The site on this bacterial 4Fe-4S ferredoxin-type domain-containing protein posed a mixed chemical problem. Its cysteine-rich loops offered small nonpolar patches and exposed backbone, bordered by acidic side chains, so a binder had to cover the patches without stranding polar groups away from water. All structures and binding effects described here were computed, and none was measured.

Target sequence: MLYFYYKNNKGVKMAVKITDICINCGACIDECPVEAIVDDSENPTGEEIYYVYPDKCVECVGYYDTPACAEACPTEGCIVWDECKPGQTCREDRGEPGTPVIE

Starting minibinder, 91 residues: SIYARMEADLRREGLRILREARREGLSEREVVRRLIRIHRRYMGGRPEDFAERAFEYFIRYFGRLSPKELERRFVKFIRKIVREVRRKANQ

Predicted complex (target, then binder):
Amino acid sequence: MLYFYYKNNKGVKMAVKITDICINCGACIDECPVEAIVDDSENPTGEEIYYVYPDKCVECVGYYDTPACAEACPTEGCIVWDECKPGQTCREDRGEPGTPVIE
Amino acid sequence: SIYARMEADLRREGLRILREARREGLSEREVVRRLIRIHRRYMGGRPEDFAERAFEYFIRYFGRLSPKELERRFVKFIRKIVREVRRKANQ
């Protein structure tokens, strides 16, 4: 059942996370190839930072070798790996949750 | 604190630059240059790379918003830049 559902689903959902050192500069939002990022006014958590929807993010698998949002972010360590959730395929080269995508 | 003074000065002088740019038709490049000059006054020998890129991005993406909305976003942005400067200085 899960095998067939997985094959017929719209892909694996994986995420990076924007942390509280985000400075709201706008650099990341247009870099996302699947439009998973919203600005601070639309962040569903209520925090004054940009937000990545985990159910939309694909960690740029199939688009880029490294998450484009993290490449664009001027604040070192701002964008980190999030938890790899059950039933999701995570990038083989991802780091541990909470560690920076760009070291 | 020194960071509270830095924030207040950057906010005040930065808002003046944004308003002057609107009146005089300054290019985005010139606005960014002036903002970076003010920021450098407080940075000494510290790395300035993240803030300079951040000013460039901010003006590129928000520089054409209404004056009210641009200034509201700018005040928040300056507060966050100073917080990041402080954080990096404590590393």

The binder met the target with helices 3 and 4. Each mutant was compared with its parent, the best design at that point.

The first mutant was F58D+R83K. F58 on helix 3 had grazed target N24 and C25, while R83 on helix 4 had hydrogen-bonded to the backbone of target D20. Severe impairment of binding was predicted. No reliable bound arrangement emerged. A carboxylate near an acidic surface and a shorter hydrogen-bond donor were both plausible causes.

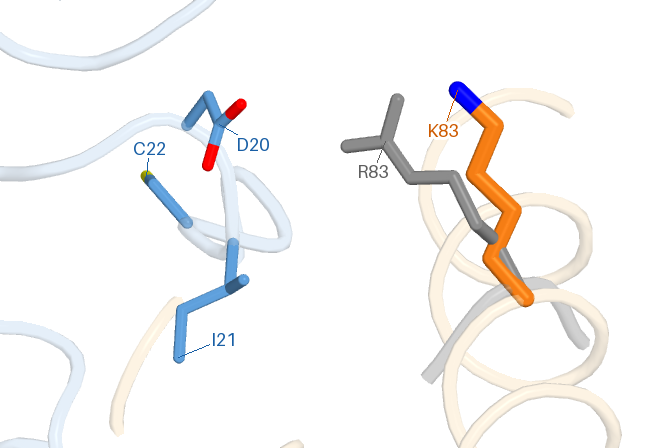
R83K overlaid on the parent's pose near target D20, I21 and C22, with the old side chain gray, the new one orange and target residues blue. The close-ups each come from a single predicted structure, whose polar contacts are dashed; a bond that most other predictions lack is treated as absent in the text.

F58I changed only the ring that brushed target N24 and C25. Its predicted affinity decreased sharply, and the binder could not be placed with confidence. Such light contacts did not explain the loss, but isoleucine is also nonpolar, so the ring's shape may have mattered, perhaps within the binder's own fold.

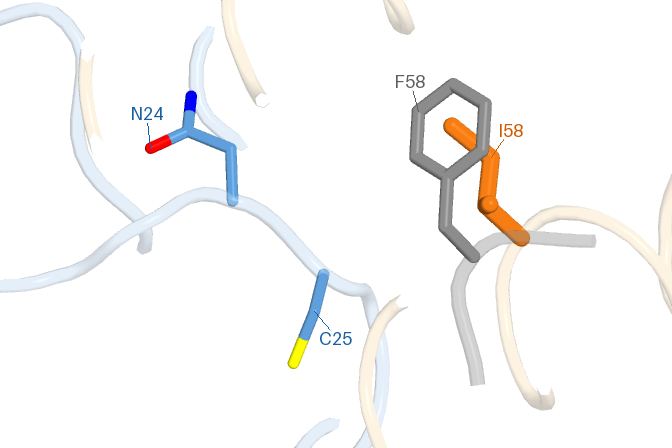
F58I overlaid on the parent's pose beside target N24 and C25.

In F50Y+Y57V, both on helix 3, F50 had lightly touched target I23, P74 and T75, and Y57 had rested on target C25, A27 and P74. Modelling gave greatly impaired binding, with no dependable complex. Valine is branched and poorly suited to helices, and the added hydroxyl at position 50 may have lacked a partner. Either could have been responsible.

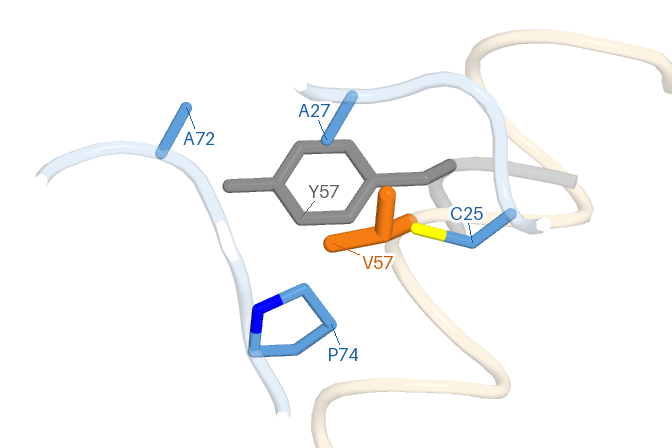
Y57V with target C25, A27, A72 and P74.

Y61H replaced a helix 3 tyrosine lying against target G26 and A27. Predicted binding was up against the parent. Histidine kept the G26 contact and hydrogen-bonded to target D30, suggesting that a compact polar ring suited this acidic edge. Elsewhere, binder F50 settled onto target P74 as Y57 left it, and binder R53 bonded to the backbone of target A72. This mutant became the parent.

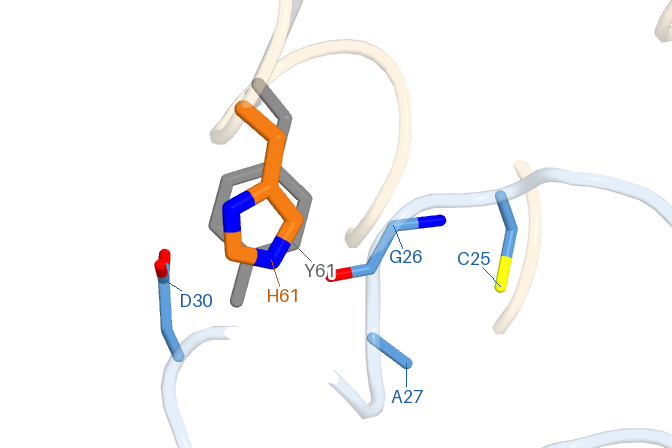
Y61H with target C25, G26, A27 and D30.

A54L+K76I altered a helix 3 alanine that sat against target P74 and a helix 4 lysine salt-bridged to target D40. A large impairment followed in the prediction, and the bound geometry was uncertain. Leucine may have crowded the proline, while isoleucine could not supply the charge pair.

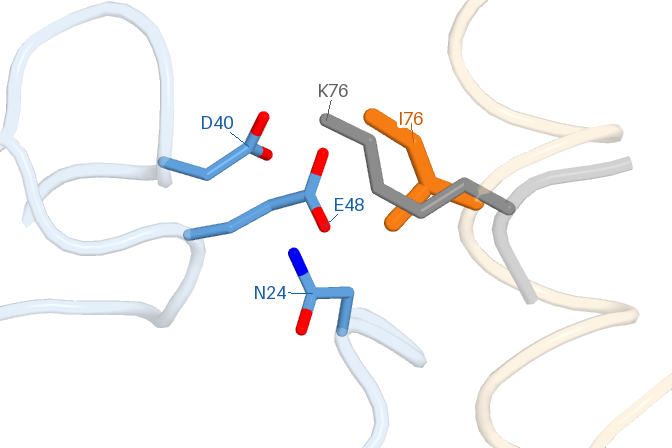
K76I with target N24, D40 and E48.

H61N+R73Q replaced the histidine contacting target G26 and D30 and the helix 4 arginine salt-bridged to target D39 and D40. Computed affinity fell steeply, leaving no trustworthy pose. Both amides could still donate hydrogen bonds, so shorter reach or lost positive charge seemed the likelier problem.

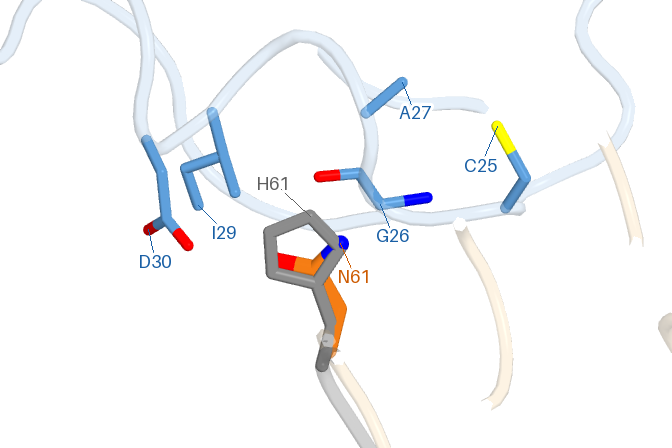
H61N overlaid on the parent's pose near target G26, A27, I29 and D30.

E84L+A89E lay toward the end of helix 4, where E84 had leaned on target T75 and A89 had made no consistent contact. The modelled result was much weaker binding, without a settled complex. The parent's contacts offered little explanation, and neither substitution was tested alone.

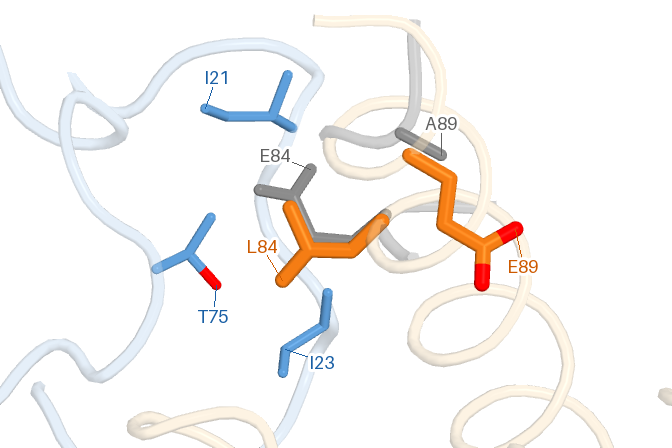
E84L+A89E overlaid on the parent's pose near target I21, I23 and T75.

Y57I+F58I replaced neighbouring rings, the first packed against target C25 and A27, the second skimming target N24 and C25. Predicted binding was far down on the parent, and no convincing placement was found. F58I had already been damaging in the starting design, so the loss said little about position 57.

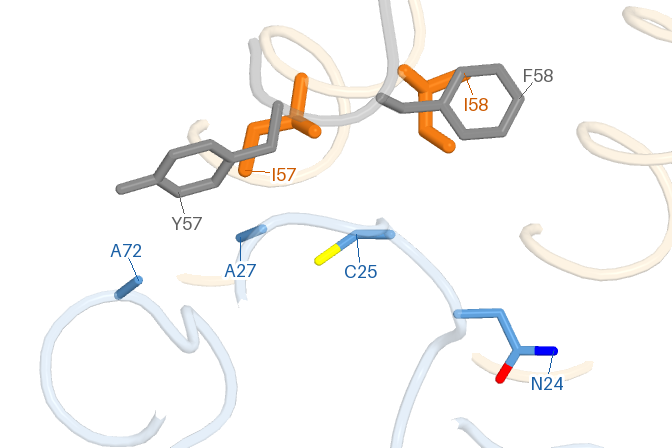
Y57I+F58I with target N24, C25, A27 and A72.

The binder was next changed by A54L+R87K. A54 had contacted target P74, and R87 on helix 4 had lain against target I21. Binding was predicted to suffer heavily, with no well-defined interface. A second loss involving A54L pointed toward crowding at the proline, although each time another substitution could have contributed.

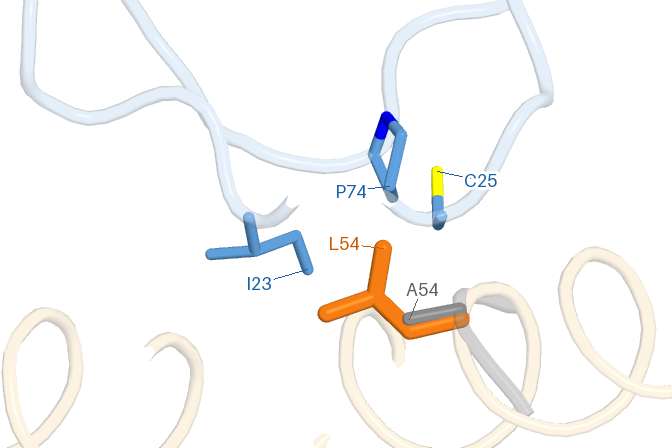
A54L overlaid on the parent's pose near target I23, C25 and P74.

K80G removed a helix 4 side chain that had stretched across target I23 and N24, hydrogen-bonding to N24 and the backbones of target C22 and E48. Expected affinity decreased. Glycine only grazed I23. Binder R83 picked up the C22 backbone, while binder R53 lost its bond to target A72. Lysine probably suited this spot by combining a nonpolar stem with a charged donor tip, and glycine may also have loosened the helix.

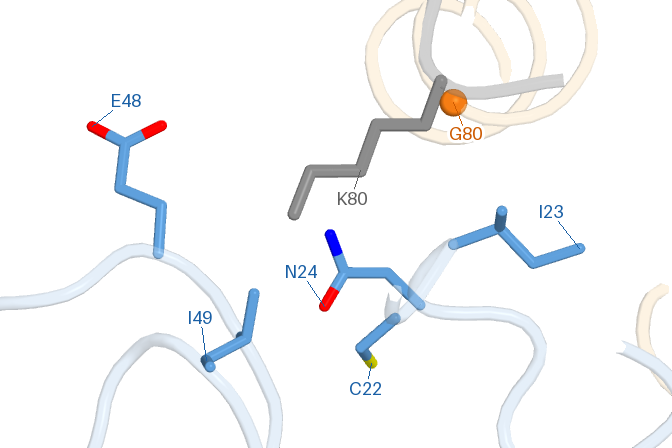
K80G with target C22, I23, N24, E48 and I49.

Y57F+F62Y took a hydroxyl from one helix 3 ring and added one to another. Y57 had covered target C25 and A27, and F62 had touched target G26. Modelling gave greatly improved binding. F57 kept its neighbours and also reached target P74, Y62 hydrogen-bonded to target Y50, and binder R79 formed a salt bridge with target E48. Better nonpolar packing and the new polar links could each have helped. Both substitutions were carried forward.

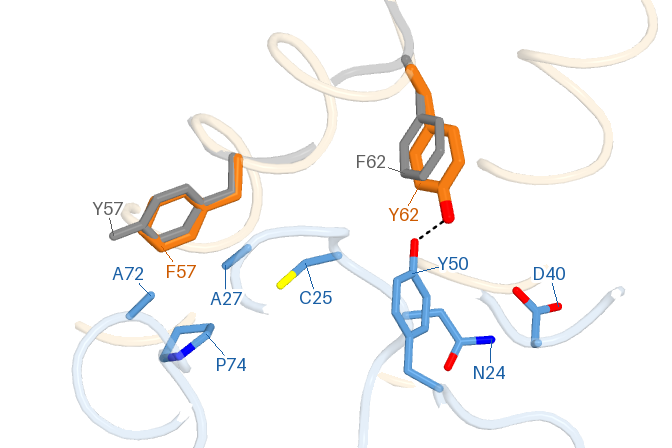
Y57F+F62Y with target C25, A27, Y50 and P74 among the surrounding residues.

I81F enlarged a helix 4 residue in marginal contact with target I23. Computed binding dropped far below the parent's, and the complex was poorly defined. The ring may have had too little room among this parent's side chains.

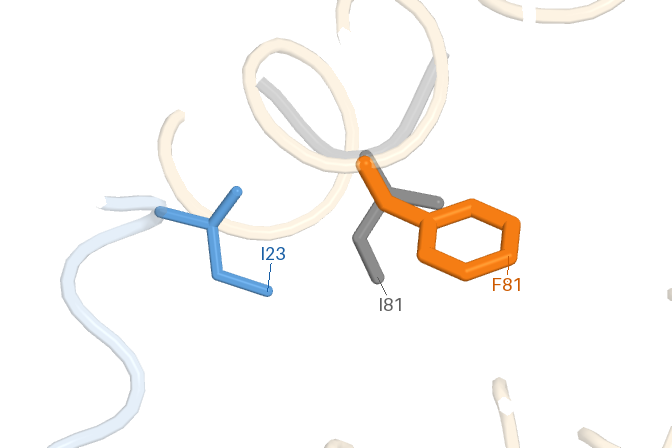
I81F overlaid on the parent's pose beside target I23.

R53K+R73D changed an arginine on each contacting helix. R53 had lain against target P74 and hydrogen-bonded to the backbone of target A72, while R73 had paired with target D39 and D40. A large impairment of binding was predicted, and the binder's placement was unreliable. An aspartate facing two aspartates was probably repelled, though lysine's shorter reach at position 53 could also have contributed.

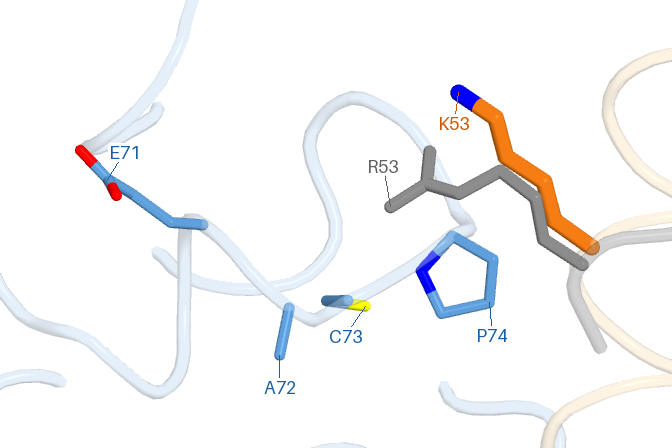
R53K with target E71, A72, C73 and P74.

Y62N replaced the tyrosine that hydrogen-bonded to target Y50. Predicted affinity decreased severely, with no credible pose. Asparagine was probably too short to make that bond, and it lacked the aromatic surface shared by tyrosine and the earlier phenylalanine.

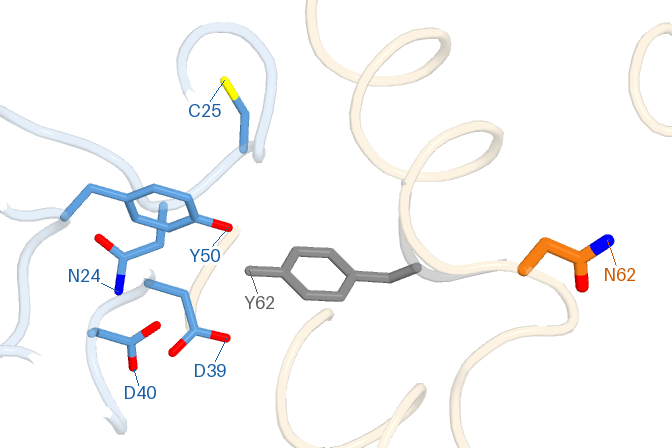
Y62N overlaid on the parent's pose near target N24, C25, D39, D40 and Y50.

F57A+I81F removed a ring from helix 3 and added one to helix 4. F57 had covered target C25, A27 and P74, and I81 had brushed target I23. Modelling gave improved binding. A57 still met C25 and A27, and F81 only grazed I23. Binder R53 gained hydrogen bonds to the backbones of target E71 and C73, and binder F50 settled against target T75, while binder K80 lost its bond to target C22. Because I81F alone had been damaging, the smaller residue at 57 may have let the helices shift to accommodate the new ring. F57A was not tested alone, and both substitutions were carried forward.

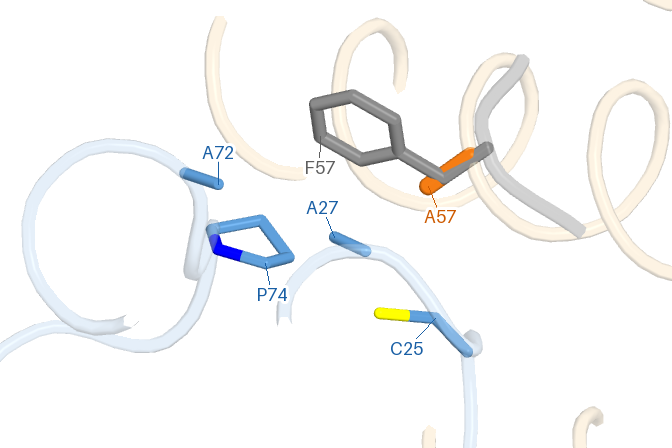
F57A with target C25, A27, A72 and P74.

F50W+A54F enlarged two residues a turn apart on helix 3. F50 had rested on target I23, P74 and T75, and A54 on target P74. Predicted binding was far down against the parent. F54 spread over target I23, C25, P74 and T75, and binder F81 pressed closer to I23, but W50 made no lasting contact and binder R53 lost its bonds to the backbones of target E71, A72 and C73. The added bulk probably displaced the arginine, at a cost the new packing did not repay.

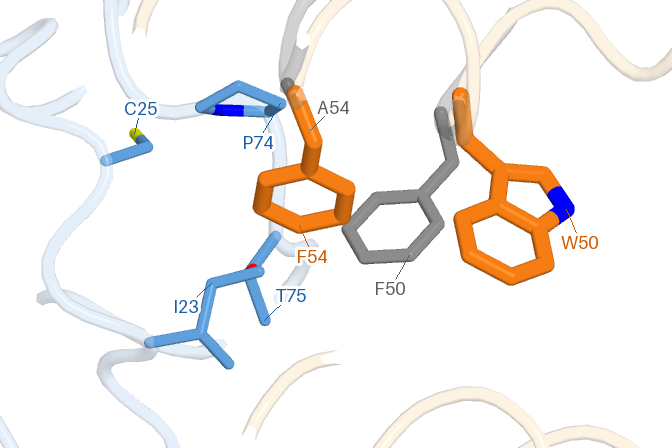
F50W+A54F with target I23, C25, P74 and T75.

The best design overall was the F57A+I81F mutant, which differed from the start by Y57A+Y61H+F62Y+I81F. Its predicted binding was far better than the starting design's, and its interface was modelled with confidence.

Final sequence: SIYARMEADLRREGLRILREARREGLSEREVVRRLIRIHRRYMGGRPEDFAERAFEAFIRHYGRLSPKELERRFVKFIRKFVREVRRKANQ

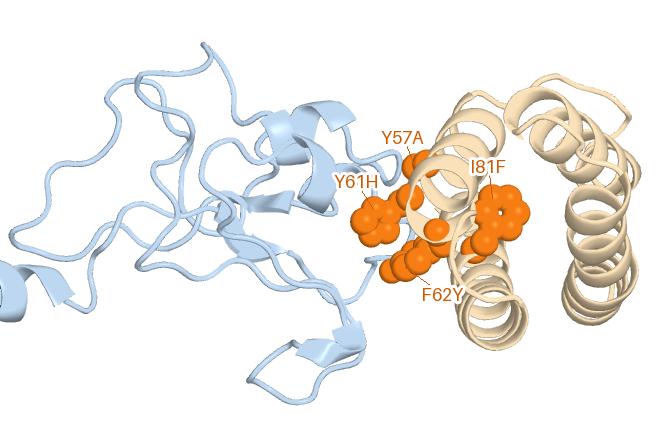
The whole final complex, with the target pale blue, the binder pale orange and the side chains that differ from the start as orange spheres.

The predictions favored a closely fitted nonpolar centre over target I23, C25, A27 and P74, supplied by phenylalanines at binder positions 50 and 77 and alanines at 54 and 57. Alanine at 57 was seen only alongside F81, and F81 was tolerated only alongside that alanine. Phenylalanine was also preferred at 58, where the final binder made a backbone-to-backbone hydrogen bond with target C25.

Around that centre, the predictions favored hydrogen-bonding side chains with enough reach: binder R53 for the backbone of target E71 to C73, H61 for target D30, Y62 for target Y50, K80 for target N24 and the E48 backbone, and R83 for the backbone of target D20. Positive side chains at binder positions 73, 76 and 79 matched the acidic border of target D39, D40 and E48. Single substitutions argued against losing the ring at 58 or 62, or the side chain at 80. Paired substitutions argued, less directly, against extra bulk at 50 and 54 and against removing or reversing the positive charges along helix 4.